Side-chain replacements in a nanobody against UPF0250 protein A3729_05590

The target was the UPF0250 protein A3729_05590 from Gammaproteobacteria.

Target sequence: MSNSSAKGLSASSSEDEVKIEFPCDYPIKAIGSNNIDLKALVIETVKVHAPDLDENRVTLNESSKGTFVSVRFHIYATGEAQLKAIHEALMATGHIKMVI

Starting nanobody, numbered sequentially along its chain: QVQLQESGGGLVQPGGSLRLSCAASGFTIYDYNMSWVRQAPEKGLEWVSTIIGLVDTTYYKDSVKGRFTVSRDNAKNTLYLQMNSLKPEDAAQYYCARGLDPGDDGGEVTVDLRGQGTQVTVSS

All structures and binding outcomes here are computed predictions, with no affinity measurements behind them.

The first step, Val55→Tyr in the binder's CDR2, made predicted binding far weaker. Valine had rested against Leu83, Lys84 and His87 on a target helix, whereas the tyrosine variant could not be placed on the target with confidence. A large, rigid ring probably did not fit there. The starting sequence remained the working design.

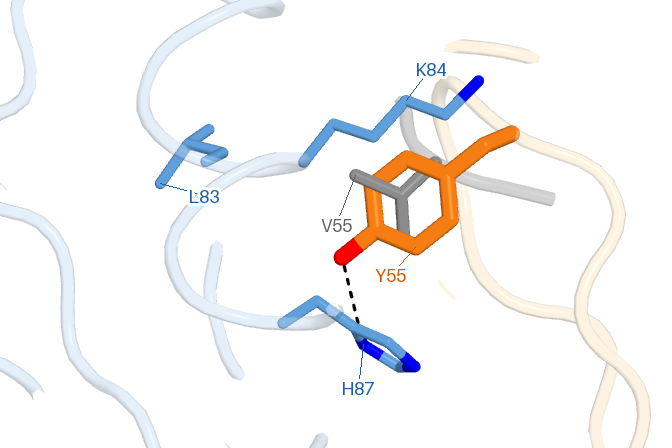
Val55→Tyr is shown with the old side chain in gray, the new one in orange, and target Leu83, Lys84 and His87 in blue. Throughout, dashed lines are the polar contacts of just the one model drawn; the description keeps to bonds found in a majority of the models.

With Asn33→Phe in CDR1, the nanobody was expected to be a much weaker binder. Asparagine had only grazed target Ile100, and phenylalanine left no reliable model of the complex. A hydrophobic neighbor need not mean there is room for a ring. Asn33 stayed.

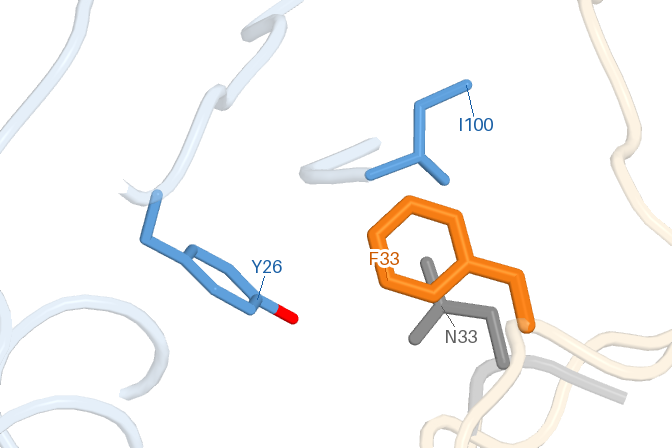
Asn33→Phe is shown with target Tyr26 and Ile100.

Asp31→Met, also in CDR1, was predicted to be harmful. Aspartate had touched target Ile20 and hydrogen-bonded to its backbone. Methionine lay against target Val18 and Ile20 but lost that bond. Neither the added nonpolar contact nor a new hydrogen bond from binder Thr57 to target His87 seemed to compensate, and the replacement was dropped.

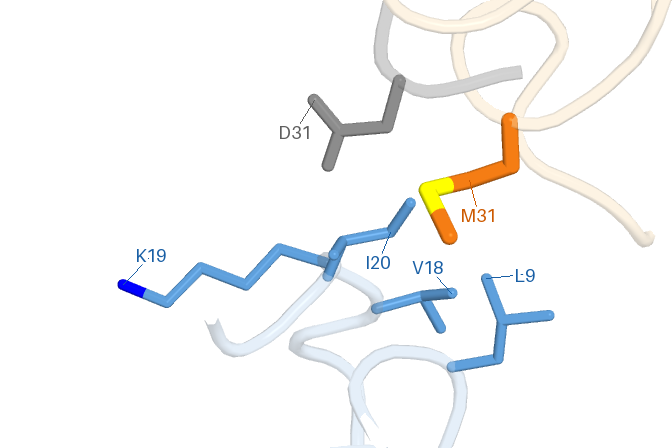
Asp31→Met appears beside target Leu9, Val18, Lys19 and Ile20.

The variant carrying Pro102→Leu in CDR3 was predicted to bind more tightly. Proline had contacted target Ile100, and leucine reached Met98 as well, a plausible match of an aliphatic side chain to a hydrophobic strand surface. The loop around it also engaged: the backbone of binder Gly103 hydrogen-bonded to target Lys29, and binder Asp104 and Asp105 met target Ser70 and Phe68, respectively. Binder Leu54 lost touch with target Leu83. This variant became the working design.

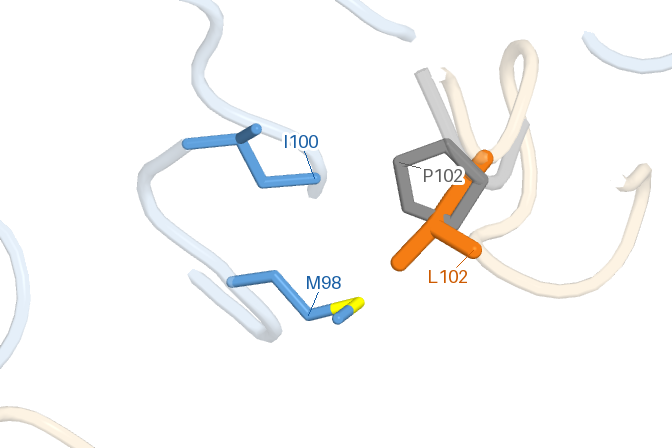
Pro102→Leu is drawn with target Met98 and Ile100.

Asp31→Trp left the nanobody less likely to bind, by the model. Tryptophan spread over target Val18, Lys19 and Ile20, exchanging aspartate's hydrogen bond to the Ile20 backbone for one to the Val18 backbone. Methionine had also lost the Ile20 bond, which suggested that this particular interaction mattered more than added surface. Asp31 was retained.

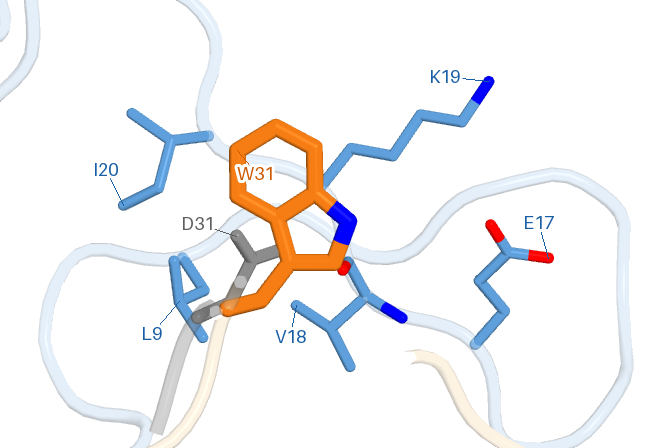
Asp31→Trp is shown with target Leu9, Glu17, Val18, Lys19 and Ile20.

Predicted binding was stronger after Leu54→Phe in CDR2. Leucine had sat among target Ile20, Tyr26 and Glu80. Phenylalanine kept Ile20 and Glu80, gave up Tyr26, and reached Phe22 and Leu83, so the ring probably filled this largely hydrophobic site better. Elsewhere, binder Thr28 gained a backbone-to-backbone hydrogen bond with target Val18, binder Tyr32 met target Ile20, and binder Asp101 formed a salt bridge with target Arg72. Binder Gly103 lost its bond to target Lys29, and binder Asp105 its contacts with target Phe68 and Lys97. Phe54 joined Leu102 in the working design.

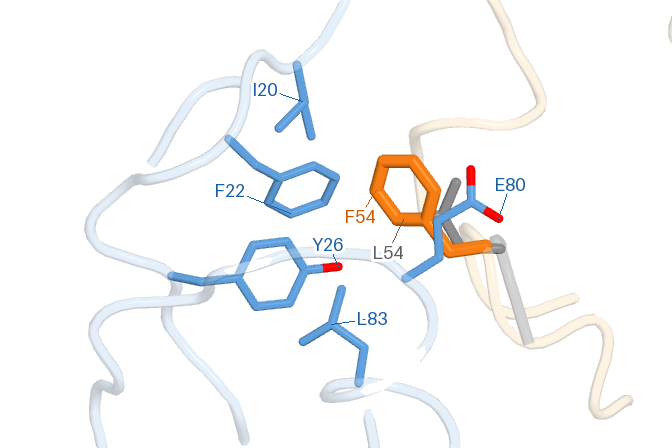
Leu54→Phe appears among target Ile20, Phe22, Tyr26, Glu80 and Leu83.

Thr57→Ala in CDR2 was predicted to be harmless, though it brought no gain. Both side chains leaned on target His87, so threonine's hydroxyl and extra methyl group appeared dispensable. The working design kept threonine.

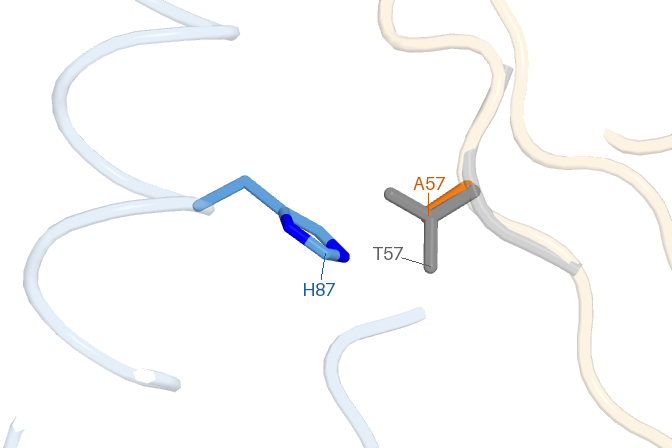
Thr57→Ala is drawn beside target His87.

The next step, Tyr32→Met in CDR1, left predicted binding about the same. Methionine preserved tyrosine's contact with target Ile20 and added Leu9. A flexible nonpolar chain could apparently stand in for the ring, but the replacement was not carried forward.

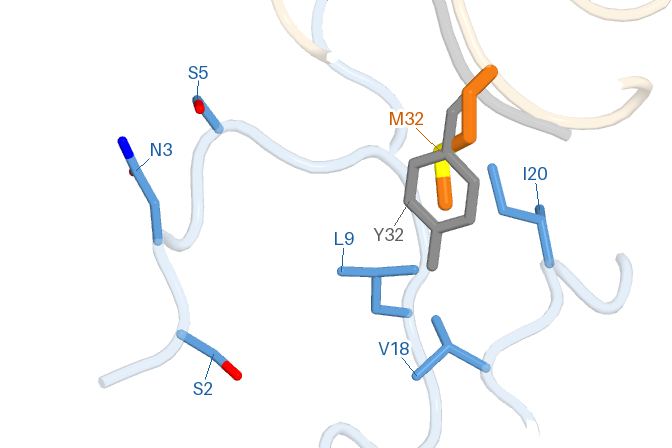
Tyr32→Met is shown with target residues including Leu9, Val18 and Ile20.

Gly26→Leu in CDR1 and Asp104→Pro in CDR3 were made together, and the result was expected to be a stronger binder. Position 26 kept its backbone-to-backbone hydrogen bond with target Val18. At position 104, aspartate had touched only target Ser63, while proline lay against Asn61, Glu62, Ser63, Phe68 and Val69. Binder Leu102 lost its contact with target Ile100. Proline may have stiffened the loop, and it removed a negative charge near target Glu62, but neither replacement was tested alone, so the credit could not be divided. Both entered the working design.

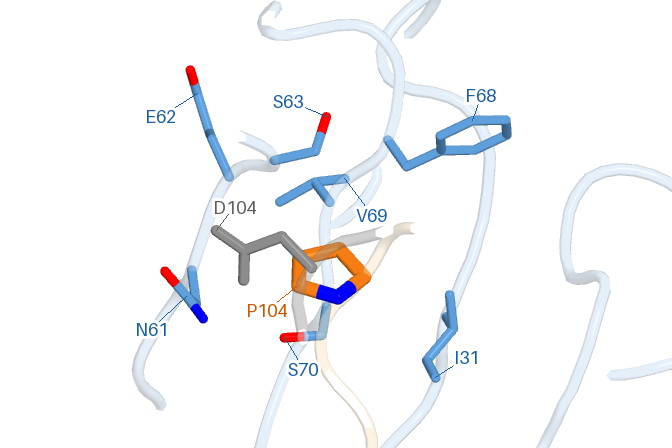
Asp104→Pro appears with target Ile31, Asn61, Glu62, Ser63, Phe68, Val69 and Ser70.

Tyr30→Asn and Asn33→Val, paired in CDR1, gave a variant predicted to bind far more weakly. Tyr30 had pressed against target Glu80 and hydrogen-bonded to it, and Asn33 had brushed target Ile100. Neither new residue held a consistent contact. Binder Phe54 exchanged target Phe22 for Tyr26, binder Ile52 lost target His87, and binder Leu100 picked up target Ile100. Asparagine at position 30 was probably too short to reach Glu80, but position 33 had already responded badly to a hydrophobic residue, so either change could have been responsible. Neither was kept.

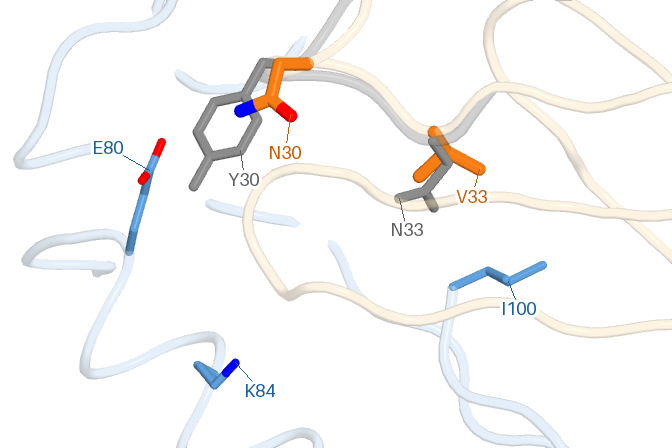
Tyr30→Asn and Asn33→Val are drawn with target Glu80, Lys84 and Ile100.

After Thr57→Leu, the nanobody was about as likely to bind as before, by the model. In the working design, threonine now hydrogen-bonded to target His87 as well as touching it, and leucine kept the contact without the bond. As with alanine, the hydroxyl seemed to count for little. The working design was unchanged.

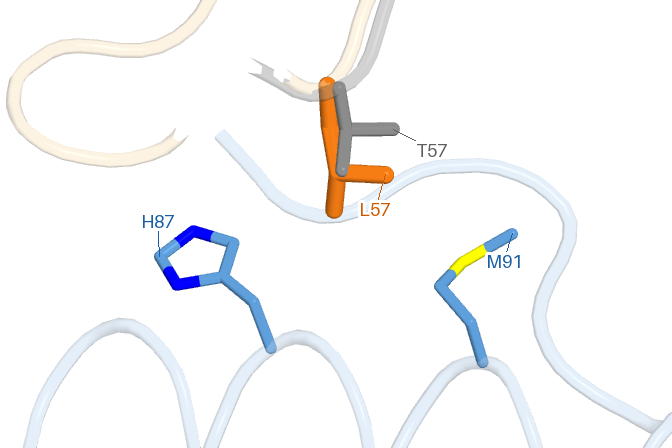
Thr57→Leu is shown beside target His87 and Met91.

Ile52→Tyr in CDR2 weakened predicted binding. Isoleucine had contacted target His87 and Ile100, and tyrosine kept both while adding Val99. The contacts alone did not explain the decline, although a bulky ring with a polar tip may have suited the space less well. Ile52 stayed.

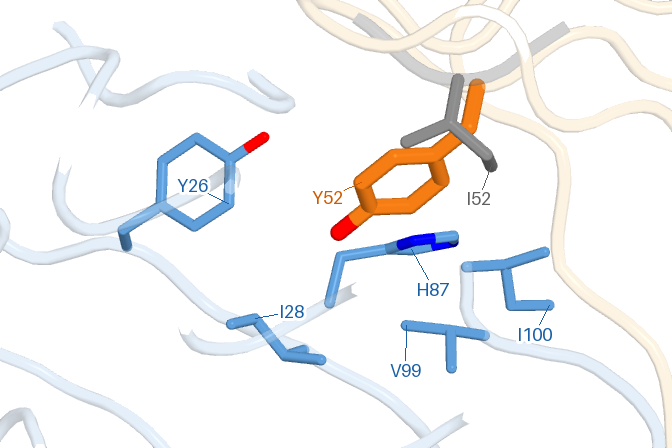
Ile52→Tyr appears among target Tyr26, Ile28, His87, Val99 and Ile100.

Tyr32→Trp was predicted to be neutral and was not adopted. Tryptophan held the contact with target Ile20 and extended to Ser4 and Leu9, while binder Phe27 lost target Val18 and binder Asp31 lost target Lys19. Together with the methionine variant, this suggested little benefit in reaching toward the target's N-terminus.

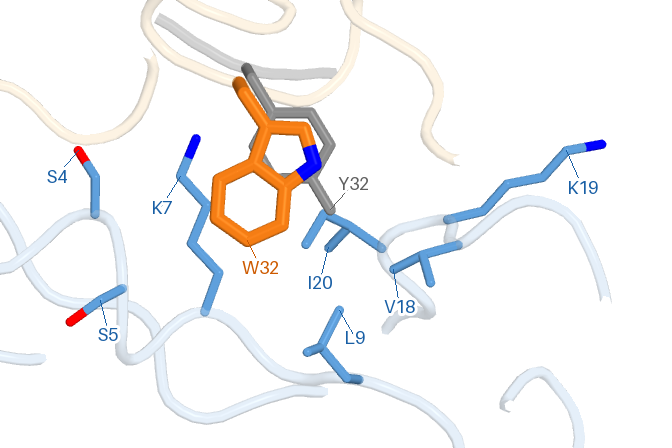
Tyr32→Trp is drawn with target residues including Ser4, Leu9, Val18, Lys19 and Ile20.

Val55→Leu made no appreciable difference to predicted binding. Leucine kept valine's contacts with target Lys84 and His87 but not Leu83. This patch of helix thus seemed to accept a slightly larger aliphatic group, though it had not accepted tyrosine. Valine was retained.

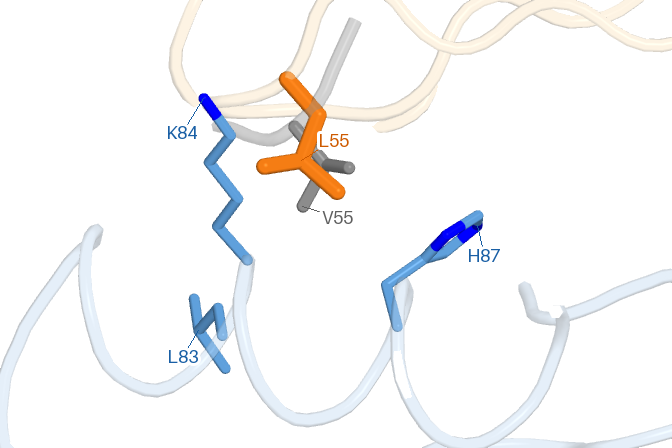
Val55→Leu is shown against target Leu83, Lys84 and His87.

With Tyr59→His in CDR2, the nanobody was expected to bind about equally well. Histidine lost tyrosine's hydrogen bond and contact with target His87, yet still lay against Met91 and Met98 and bonded to the backbone of Val99. Those shared interactions, open to either polar ring, were probably the more useful ones. The working design kept Tyr59.

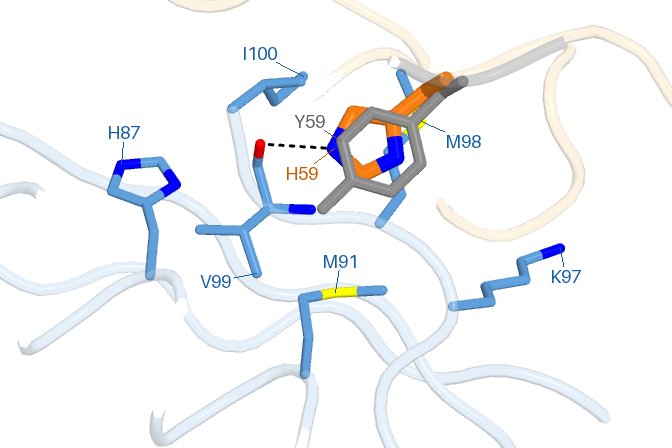
Tyr59→His appears with target residues including His87, Met91, Met98 and Val99.

Thr50→Leu in CDR2 left predicted binding essentially level. Threonine had only skimmed target Met98, and leucine settled against Ile100 instead. The new hydrophobic contact brought no evident advantage, and the replacement was set aside.

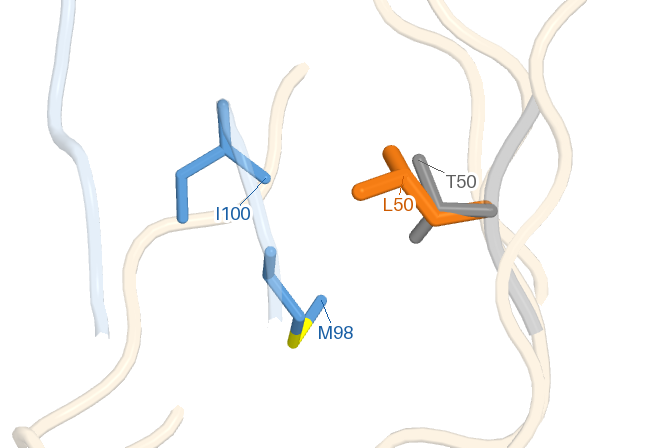
Thr50→Leu is drawn with target Met98 and Ile100.

The highest-ranked variant in the series carried Gly26→Leu, Leu54→Phe, Pro102→Leu and Asp104→Pro. It was predicted to bind far more tightly than the starting nanobody, and its interface was modelled with confidence.

Final sequence: QVQLQESGGGLVQPGGSLRLSCAASLFTIYDYNMSWVRQAPEKGLEWVSTIIGFVDTTYYKDSVKGRFTVSRDNAKNTLYLQMNSLKPEDAAQYYCARGLDLGPDGGEVTVDLRGQGTQVTVSS

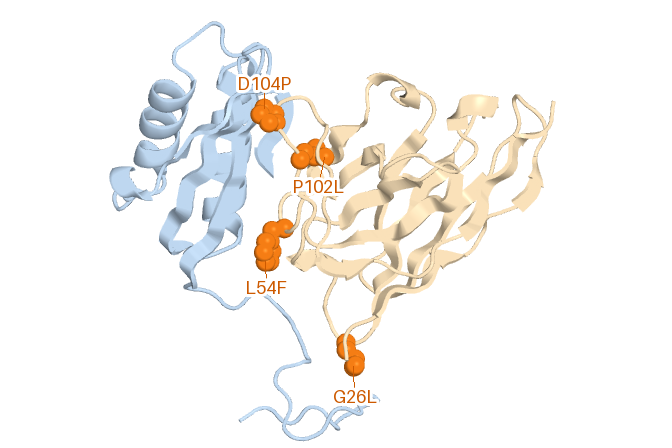
The whole final complex is shown with the target in pale blue, the binder in pale orange, and the side chains that differ from the start as orange spheres.

Overall, the predictions favored a binder that combined well-fitted hydrophobic side chains with hydrogen bonds to the target's backbone. In CDR1, that meant backbone bonds from positions 26 and 28 to target Val18, and an aspartate at 31 bonded to the backbone of target Ile20. Tyr30 against target Glu80 also looked worth preserving, although it was never changed alone.

In CDR2, they favored phenylalanine at 54 for the site lined by target Ile20, Phe22 and Leu83, aliphatic residues at 52 and 55 beside target His87, and a polar ring at 59 able to bond to the backbone of target Val99. In CDR3, they favored leucine at 102 against target Met98 and, in company with Leu26, proline at 104 near target Ser63 and Phe68. Binder Asp101, salt-bridged to target Lys29 and Arg72, and framework Trp47, against target Met98, also belonged to the interface but were never varied.

Binder positions 32, 50 and 57 tolerated the replacements tried without improving. The changes to avoid, by these predictions, were tyrosine at 52 or 55, phenylalanine at 33, large hydrophobic residues at 31, and the pairing of Asn30 with Val33. Touching more of the target was not in itself enough to strengthen predicted binding.